# Side-chain swaps in a minibinder for a Streptomyces carrier domain

A serine at the start of a helix is the landmark of this site on a carrier domain-containing protein from Streptomyces. Along that helix, greasy side chains mingle with arginines, and a neighboring helix adds a proline, a leucine and acidic groups. The binder is a helical miniprotein of 63 residues.

Target: MCEGSPDLFDKGRPAVVGSSRESGAEAEGTSRVAAPHVSTESASSADRVVDVVLSVVAEVTGAGPHRLTDNFYEFGGTSLDAIRICLRVGRELGLDVTPETLLDSDDLGAFASAVASAMDAAVDAR

Starting binder: SPRLRRRLRRRARRYLRGYPEQAIRAFFYYLDRLADQISDPEEGLRLADEKAEEVKRIIEEEQ

The two are predicted to dock like this:
Amino acid sequence: MCEGSPDLFDKGRPAVVGSSRESGAEAEGTSRVAAPHVSTESASSADRVVDVVLSVVAEVTGAGPHRLTDNFYEFGGTSLDAIRICLRVGRELGLDVTPETLLDSDDLGAFASAVASAMDAAVDAR
Amino acid sequence: SPRLRRRLRRRARRYLRGYPEQAIRAFFYYLDRLADQISDPEEGLRLADEKAEEVKRIIEEEQ
Repeated sequence: MCEGSPDLFDKGRPAVVGSSRESGAEAEGTSRVAAPHVSTESASSADRVVDVVLSVVAEVTGAGPHRLTDNFYEFGGTSLDAIRICLRVGRELGLDVTPETLLDSDDLGAFASAVASAMDAAVDAR
Repeated sequence: SPRLRRRLRRRARRYLRGYPEQAIRAFFYYLDRLADQISDPEEGLRLADEKAEEVKRIIEEEQ
């Protein structure tokens, strides 16, 4: 009585063997622990602008959550909504945000990028 | 209409006197659209006055 062994068990050879351990330079490259989290800080700042914009838009319009690809007019934003959004975003971020920036943007992502650029310009102008 | 646009802007500056300039400029976006959509100046002025009250509340709430 022979139990025919399925050949499926022969494929149990995971490619785990020695693919990442052979990279000795990997330990050297990643040992830059003093690496300043500069990229993280920059990403945090951009993420903060996005978070503020999306939060304020949701509060003002009473709708959400929004996506950065959402167009302000297409989800029912009005010029008066734009006034409130720009005033509130500007106060949260400590700069003047003109409603032209929002009303002329193709989507919320473009608006957030313009706000982030304005923040950078304000810092540089000091 | 350019004439109505100027009239609405002038009226809004008086109505919002003492408010932040950026808020007044934001309101001009609304007024410019209104001037383009409304051909009857009396209706335009009435609508502008109603919205100016709402703008005051918006500015005061954000301050």

All structures and effects here come from computed models of the interface, not from experiment. Every swap is in the binder, and each mutant is compared with the current lead, initially the starting design.

## Tyr30Arg and Glu54Lys

Q: What comes of arginine in place of Tyr30 and lysine in place of Glu54?

A: The predicted effect is negative. Tyr30 grazes the target's Ser79 and Leu80, and Glu54 rests against that same leucine. The mutant cannot be placed reliably. Added positive charge near an arginine-bearing helix may be unwelcome, but neither swap is tested alone here.

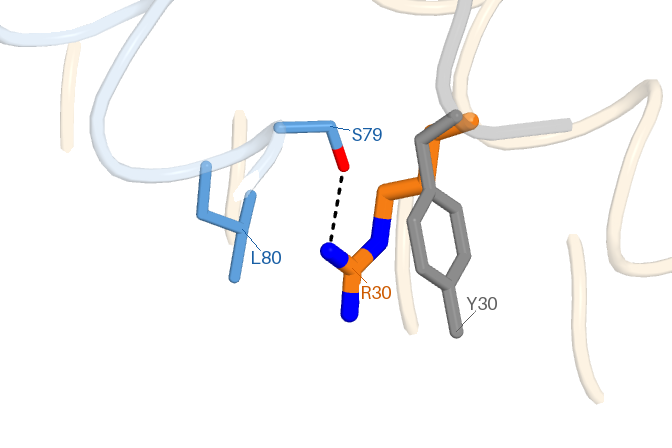
Arginine in place of Tyr30 near target Ser79 and Leu80, with the old side chain gray, the new one orange and target residues blue. Here and below, any dashes link polar atoms that lie close in one sampled model; some don't hold up in repeat predictions, and the text doesn't count them.

## Pro2Asn, Pro41Glu and Asp49Ala

Q: How does the binder fare with asparagine in place of Pro2, glutamate in place of Pro41 and alanine in place of Asp49?

A: It scores about level with the current lead, which stays. None of these positions, in the first and third helices, steadily touches the target before or after.

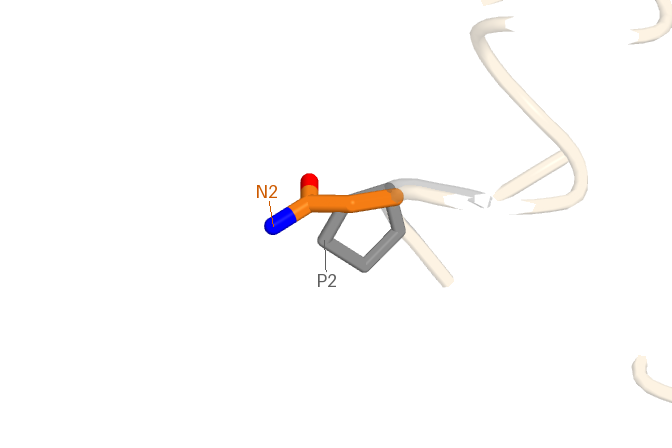
Asparagine in place of Pro2, with the old binder overlaid on the new pose and no target residue nearby.

## Ala26Phe and Glu61Leu

Q: What about phenylalanine in place of Ala26 and leucine in place of Glu61?

A: This mutant is predicted to bind worse. Ala26, in the second helix, nestles against target Ile83 and Pro99, while Glu61 forms a salt bridge with target Arg84. No dependable pose remains. A ring may not fit where a methyl group sits, and leucine cannot pair with a charge; either could matter.

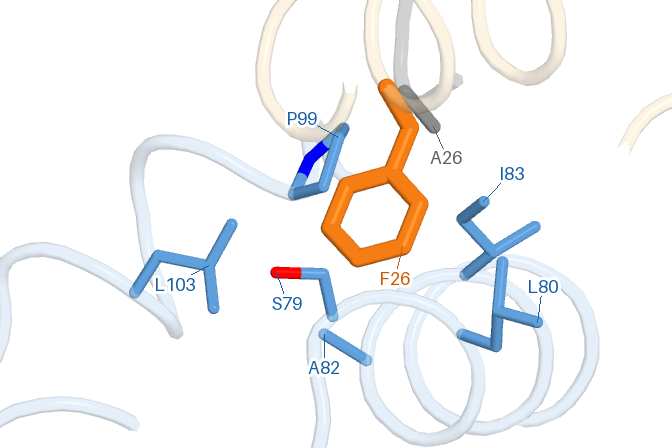
Phenylalanine in place of Ala26, overlaid on the earlier pose near target Ile83, Pro99 and Leu103.

## Ile59Ser

Q: What does serine in place of Ile59 do?

A: It is predicted to destabilize the complex. Ile59 only brushes target Leu87, yet the mutant's placement is uncertain. So light a contact explains little; perhaps isoleucine also supports the binder's own fold.

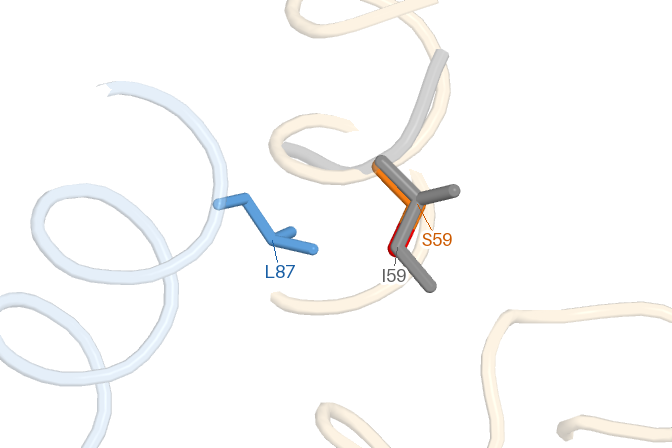
Serine in place of Ile59 beside target Leu87.

## Phe27Tyr, Tyr29His and Glu62Asp

Q: What follows from tyrosine in place of Phe27, histidine in place of Tyr29 and aspartate in place of Glu62?

A: The mutant scores below the current lead and has no well-defined pose. Phe27 lightly touches target Leu80 and Ile83. Tyr29 lies against target Glu100 and Leu103 and hydrogen-bonds to Asp104. Glu62 forms salt bridges with target Arg84 and Arg88. Aspartate keeps the charge with less reach, one possible cause among these swaps.

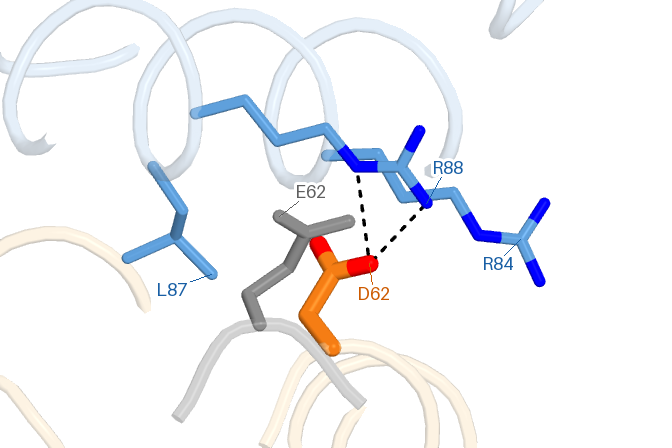
Aspartate in place of Glu62 near target Arg84, Leu87 and Arg88.

## Phe27His, Ile58Glu and Glu62Tyr

Q: And histidine in place of Phe27, glutamate in place of Ile58 and tyrosine in place of Glu62?

A: Predicted binding is worse, with no trustworthy arrangement of the partners. Ile58 normally leans on target Leu80 and Arg84. The swaps make positions 27 and 58 more polar beside that leucine and remove the charge facing the target's arginines, so any might contribute.

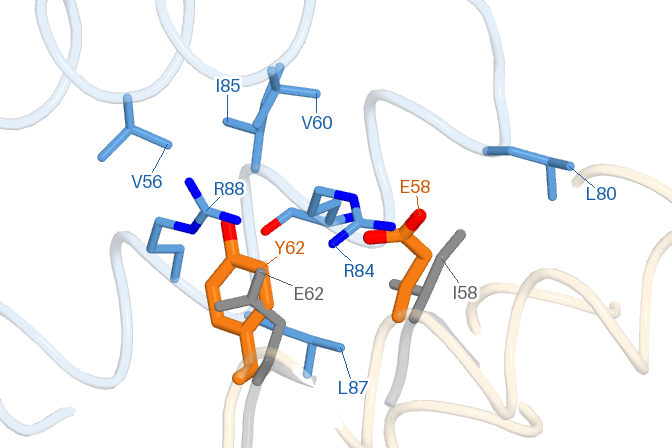
Tyrosine in place of Glu62 and glutamate in place of Ile58, overlaid on the earlier pose near target Leu80, Arg84, Leu87 and Arg88.

## Arg25Met, Tyr29Gln and Ile58Glu

Q: What is the effect of methionine in place of Arg25, glutamine in place of Tyr29 and glutamate in place of Ile58?

A: The predicted effect is negative, and the model settles on no clear pose. Arg25 only skims target Thr98. Losing Tyr29's ring beside target Leu103, or putting a charge against target Leu80, seems more costly, though the swaps cannot be separated.

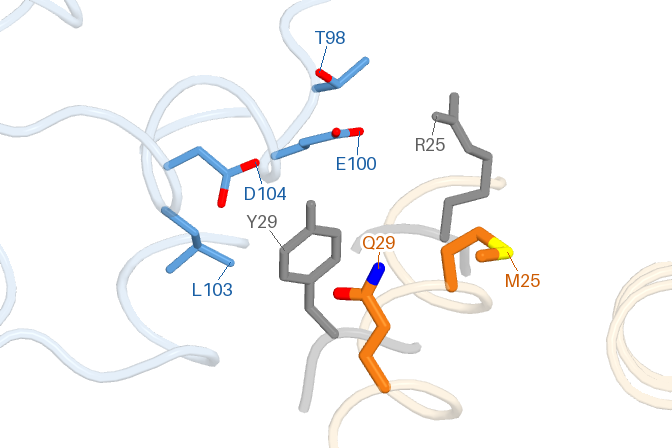
Glutamine in place of Tyr29 and methionine in place of Arg25, overlaid on the earlier pose near target Thr98, Glu100, Leu103 and Asp104.

## Tyr15Arg

Q: What happens with arginine in place of Tyr15?

A: The mutant scores far above the current lead and replaces it. Neither side chain at this first-helix position keeps contact with the target, but the binder's Phe27 now sits against target Leu80. The effect may be indirect, through how the helices settle; the contacts do not explain its size.

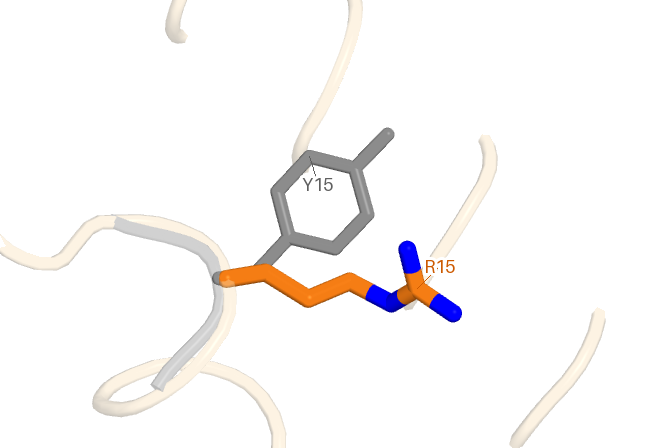
Arginine in place of Tyr15, with the old binder overlaid on the new pose and no target residue nearby.

## Arg17Glu and Tyr29Arg

Q: What comes of glutamate in place of Arg17 and arginine in place of Tyr29?

A: The pair is predicted to stabilize the complex, and both are carried forward. Loop position 17 makes no lasting target contact. Where tyrosine offered packing and a hydrogen bond, Arg29 forms salt bridges with target Glu100 and Asp104 while still lying against Leu103. The binder's Ile58 also reaches target Ile83. Matching the acidic patch is the likeliest reason, although that swap is not isolated.

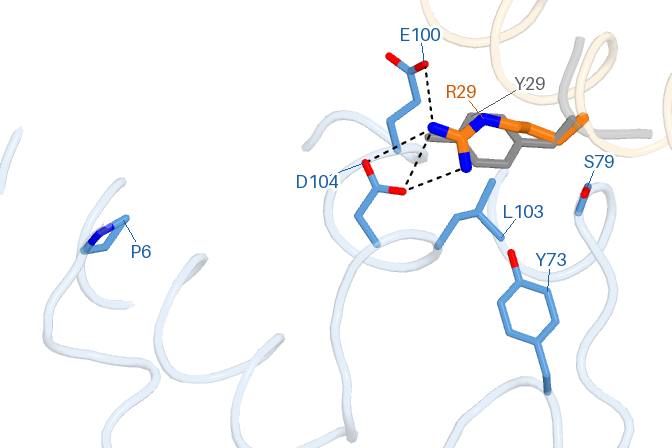
Arginine in place of Tyr29 among target Glu100, Leu103 and Asp104.

## Ala12Gly and Asp49Ala

Q: How do glycine in place of Ala12 and alanine in place of Asp49 perform?

A: They are predicted to bind worse as a pair. Neither position holds on to the target, yet the binder's Phe27 loses its packing with target Leu80. The contacts do not reveal how the change travels there.

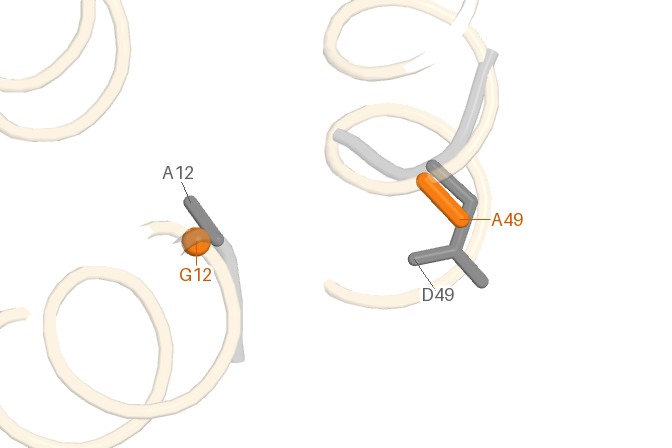
Glycine in place of Ala12 and alanine in place of Asp49, with no target residue nearby.

## Arg29Ser and Glu54Gln

Q: What about serine in place of Arg29 and glutamine in place of Glu54?

A: The predicted effect is strongly negative, and the pose becomes unreliable. Serine is uncharged and probably too short to span target Glu100, Leu103 and Asp104 as arginine does. Glutamine preserves the shape that rests on target Leu80, so suspicion falls mainly on position 29.

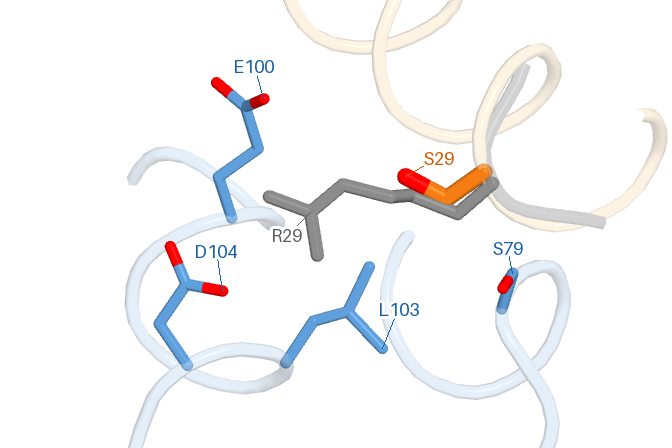
Serine in place of Arg29, overlaid on the earlier pose near target Glu100, Leu103 and Asp104.

## Ala12Gly, Ala23Leu and Glu60Lys

Q: What follows from glycine in place of Ala12, leucine in place of Ala23 and lysine in place of Glu60?

A: This mutant is predicted to bind better and becomes the current lead, with all three swaps. Ala23 only grazes target Ile83, whereas leucine reaches target Leu87 and Pro99. Positions 12 and 60 make no steady target contact, and the binder's Ile58 lets go of target Ile83. Fuller hydrophobic packing at position 23 plausibly explains the gain, without proving it.

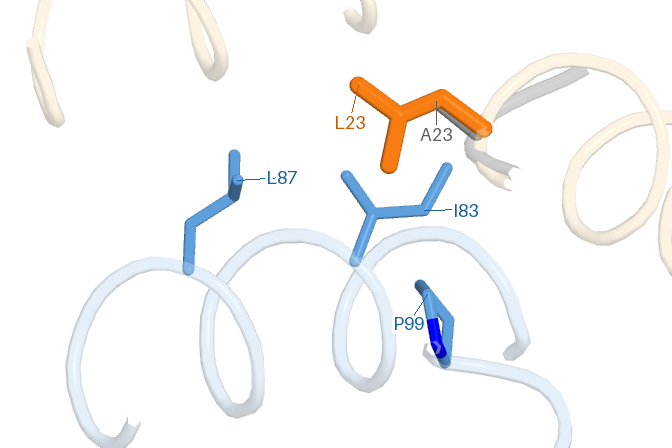
Leucine in place of Ala23 near target Ile83, Leu87 and Pro99, with the old binder overlaid on the new pose.

## Tyr30Arg

Q: What does arginine in place of Tyr30 do alone?

A: The predicted effect is neutral, and the swap is not kept. Packing with target Leu80 disappears, but the backbone hydrogen bond to target Ser79 survives, and the binder's Ala26 gains one to that serine. The ring appears dispensable in this lead.

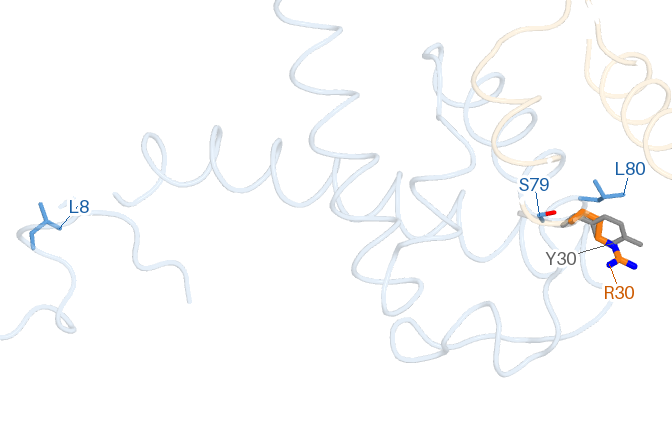
Arginine in place of Tyr30 near target Ser79 and Leu80.

## Gln37Glu

Q: And glutamate in place of Gln37?

A: Predicted binding is essentially unchanged, so the current lead stands. This second-helix position has no persistent target contact in either form, leaving the new charge without an evident partner.

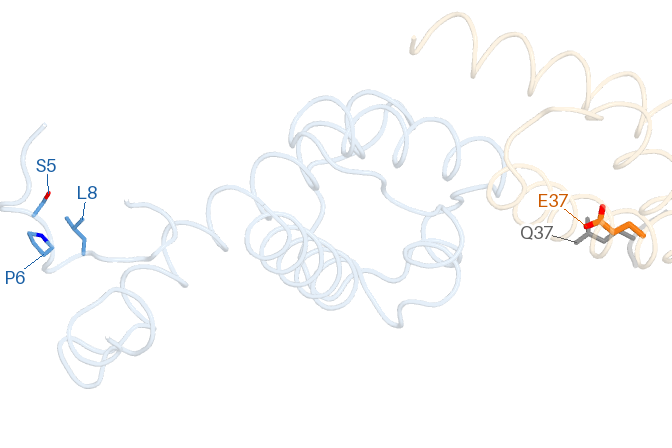
Glutamate in place of Gln37, with target Ser5, Pro6 and Leu8.

## Glu54Gln

Q: What is the effect of glutamine in place of Glu54 by itself?

A: It scores about the same and is not adopted. Both side chains rest on target Leu80, so the negative charge seems unnecessary. This also points to serine at position 29 as the earlier problem, though the lead has since changed.

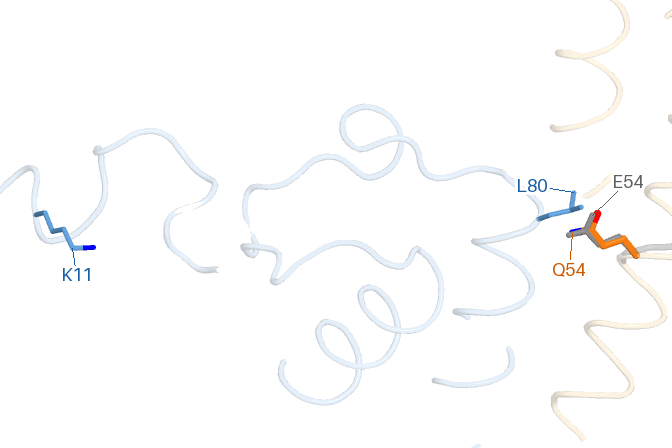
Glutamine in place of Glu54, with target Leu80 and Lys11.

## Glu61Arg

Q: What happens with arginine in place of Glu61?

A: The swap is predicted to destabilize the complex greatly and is dropped. The salt bridge with target Arg84 gives way to positive charges close together. Lost attraction and added repulsion probably both count.

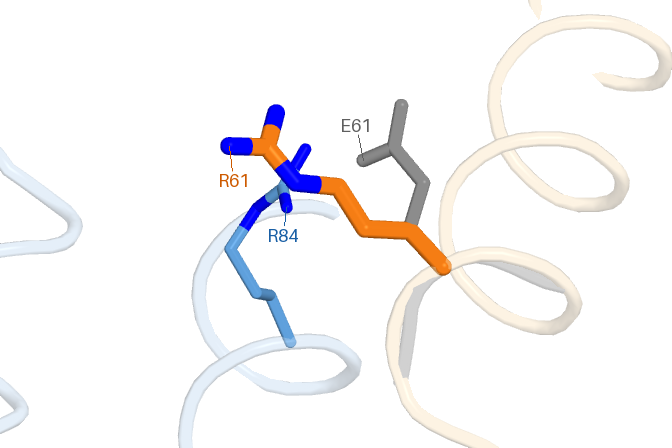
Arginine in place of Glu61 beside target Arg84.

## Gln22Glu, Ala26Val and Ile58Leu

Q: What comes of glutamate in place of Gln22, valine in place of Ala26 and leucine in place of Ile58?

A: The mutant scores far below the current lead, with no convincing pose. Gln22 lies on target Thr98 and Pro99, Ala26 on target Ile83 and Pro99, and Ile58 on target Leu80 and Arg84. Valine may crowd a tight spot, as phenylalanine may have, but the added charge or leucine's different branching could also be responsible.

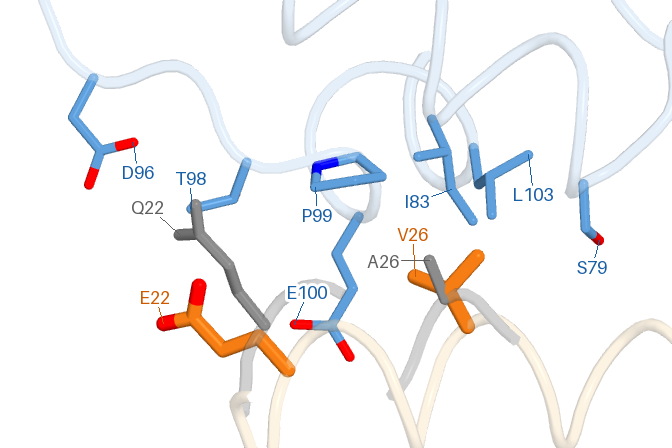
Valine in place of Ala26 and glutamate in place of Gln22, overlaid on the earlier pose near target Ile83, Thr98 and Pro99.

## The final design and what the target wants

The best design carries Gly12, Arg15, Glu17, Leu23, Arg29 and Lys60. It scores far above the start, and its interface is modelled with confidence.

Final binder: SPRLRRRLRRRGRRRLEGYPEQLIRAFFRYLDRLADQISDPEEGLRLADEKAEEVKRIIKEEQ

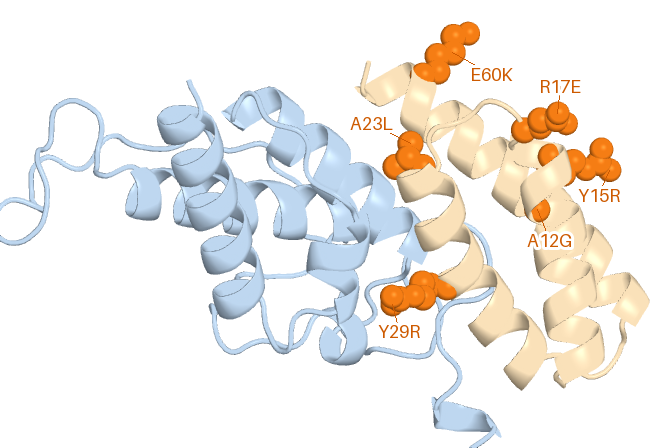
The final complex, target pale blue and binder pale orange, with side chains that differ from the start as orange spheres.

The predictions favor a hydrophobic center flanked by matched charges, carried by the binder's second and third helices. In the center, Leu23 covers target Leu87 and Pro99, small Ala26 fits against target Ile83 and Pro99, and Phe27, Val55 and Ile58 gather around target Leu80.

On one flank, long positive side chains, Arg25 and Arg29, meet the target's acidic patch of Glu100 and Asp104. On the other, Glu61 pairs with target Arg84, and Glu62 with target Arg84, Arg88 and Arg91. Away from the interface, the models prefer arginine to tyrosine at position 15 for unclear reasons. Position 30 tolerates arginine, 37 glutamate and 54 glutamine.

The clearest things to avoid are a positive charge at 61 and serine at 59. Evidence from combined swaps also argues against bulk at 26, a short neutral residue at 29, charge at 58 and replacing the glutamate at 62.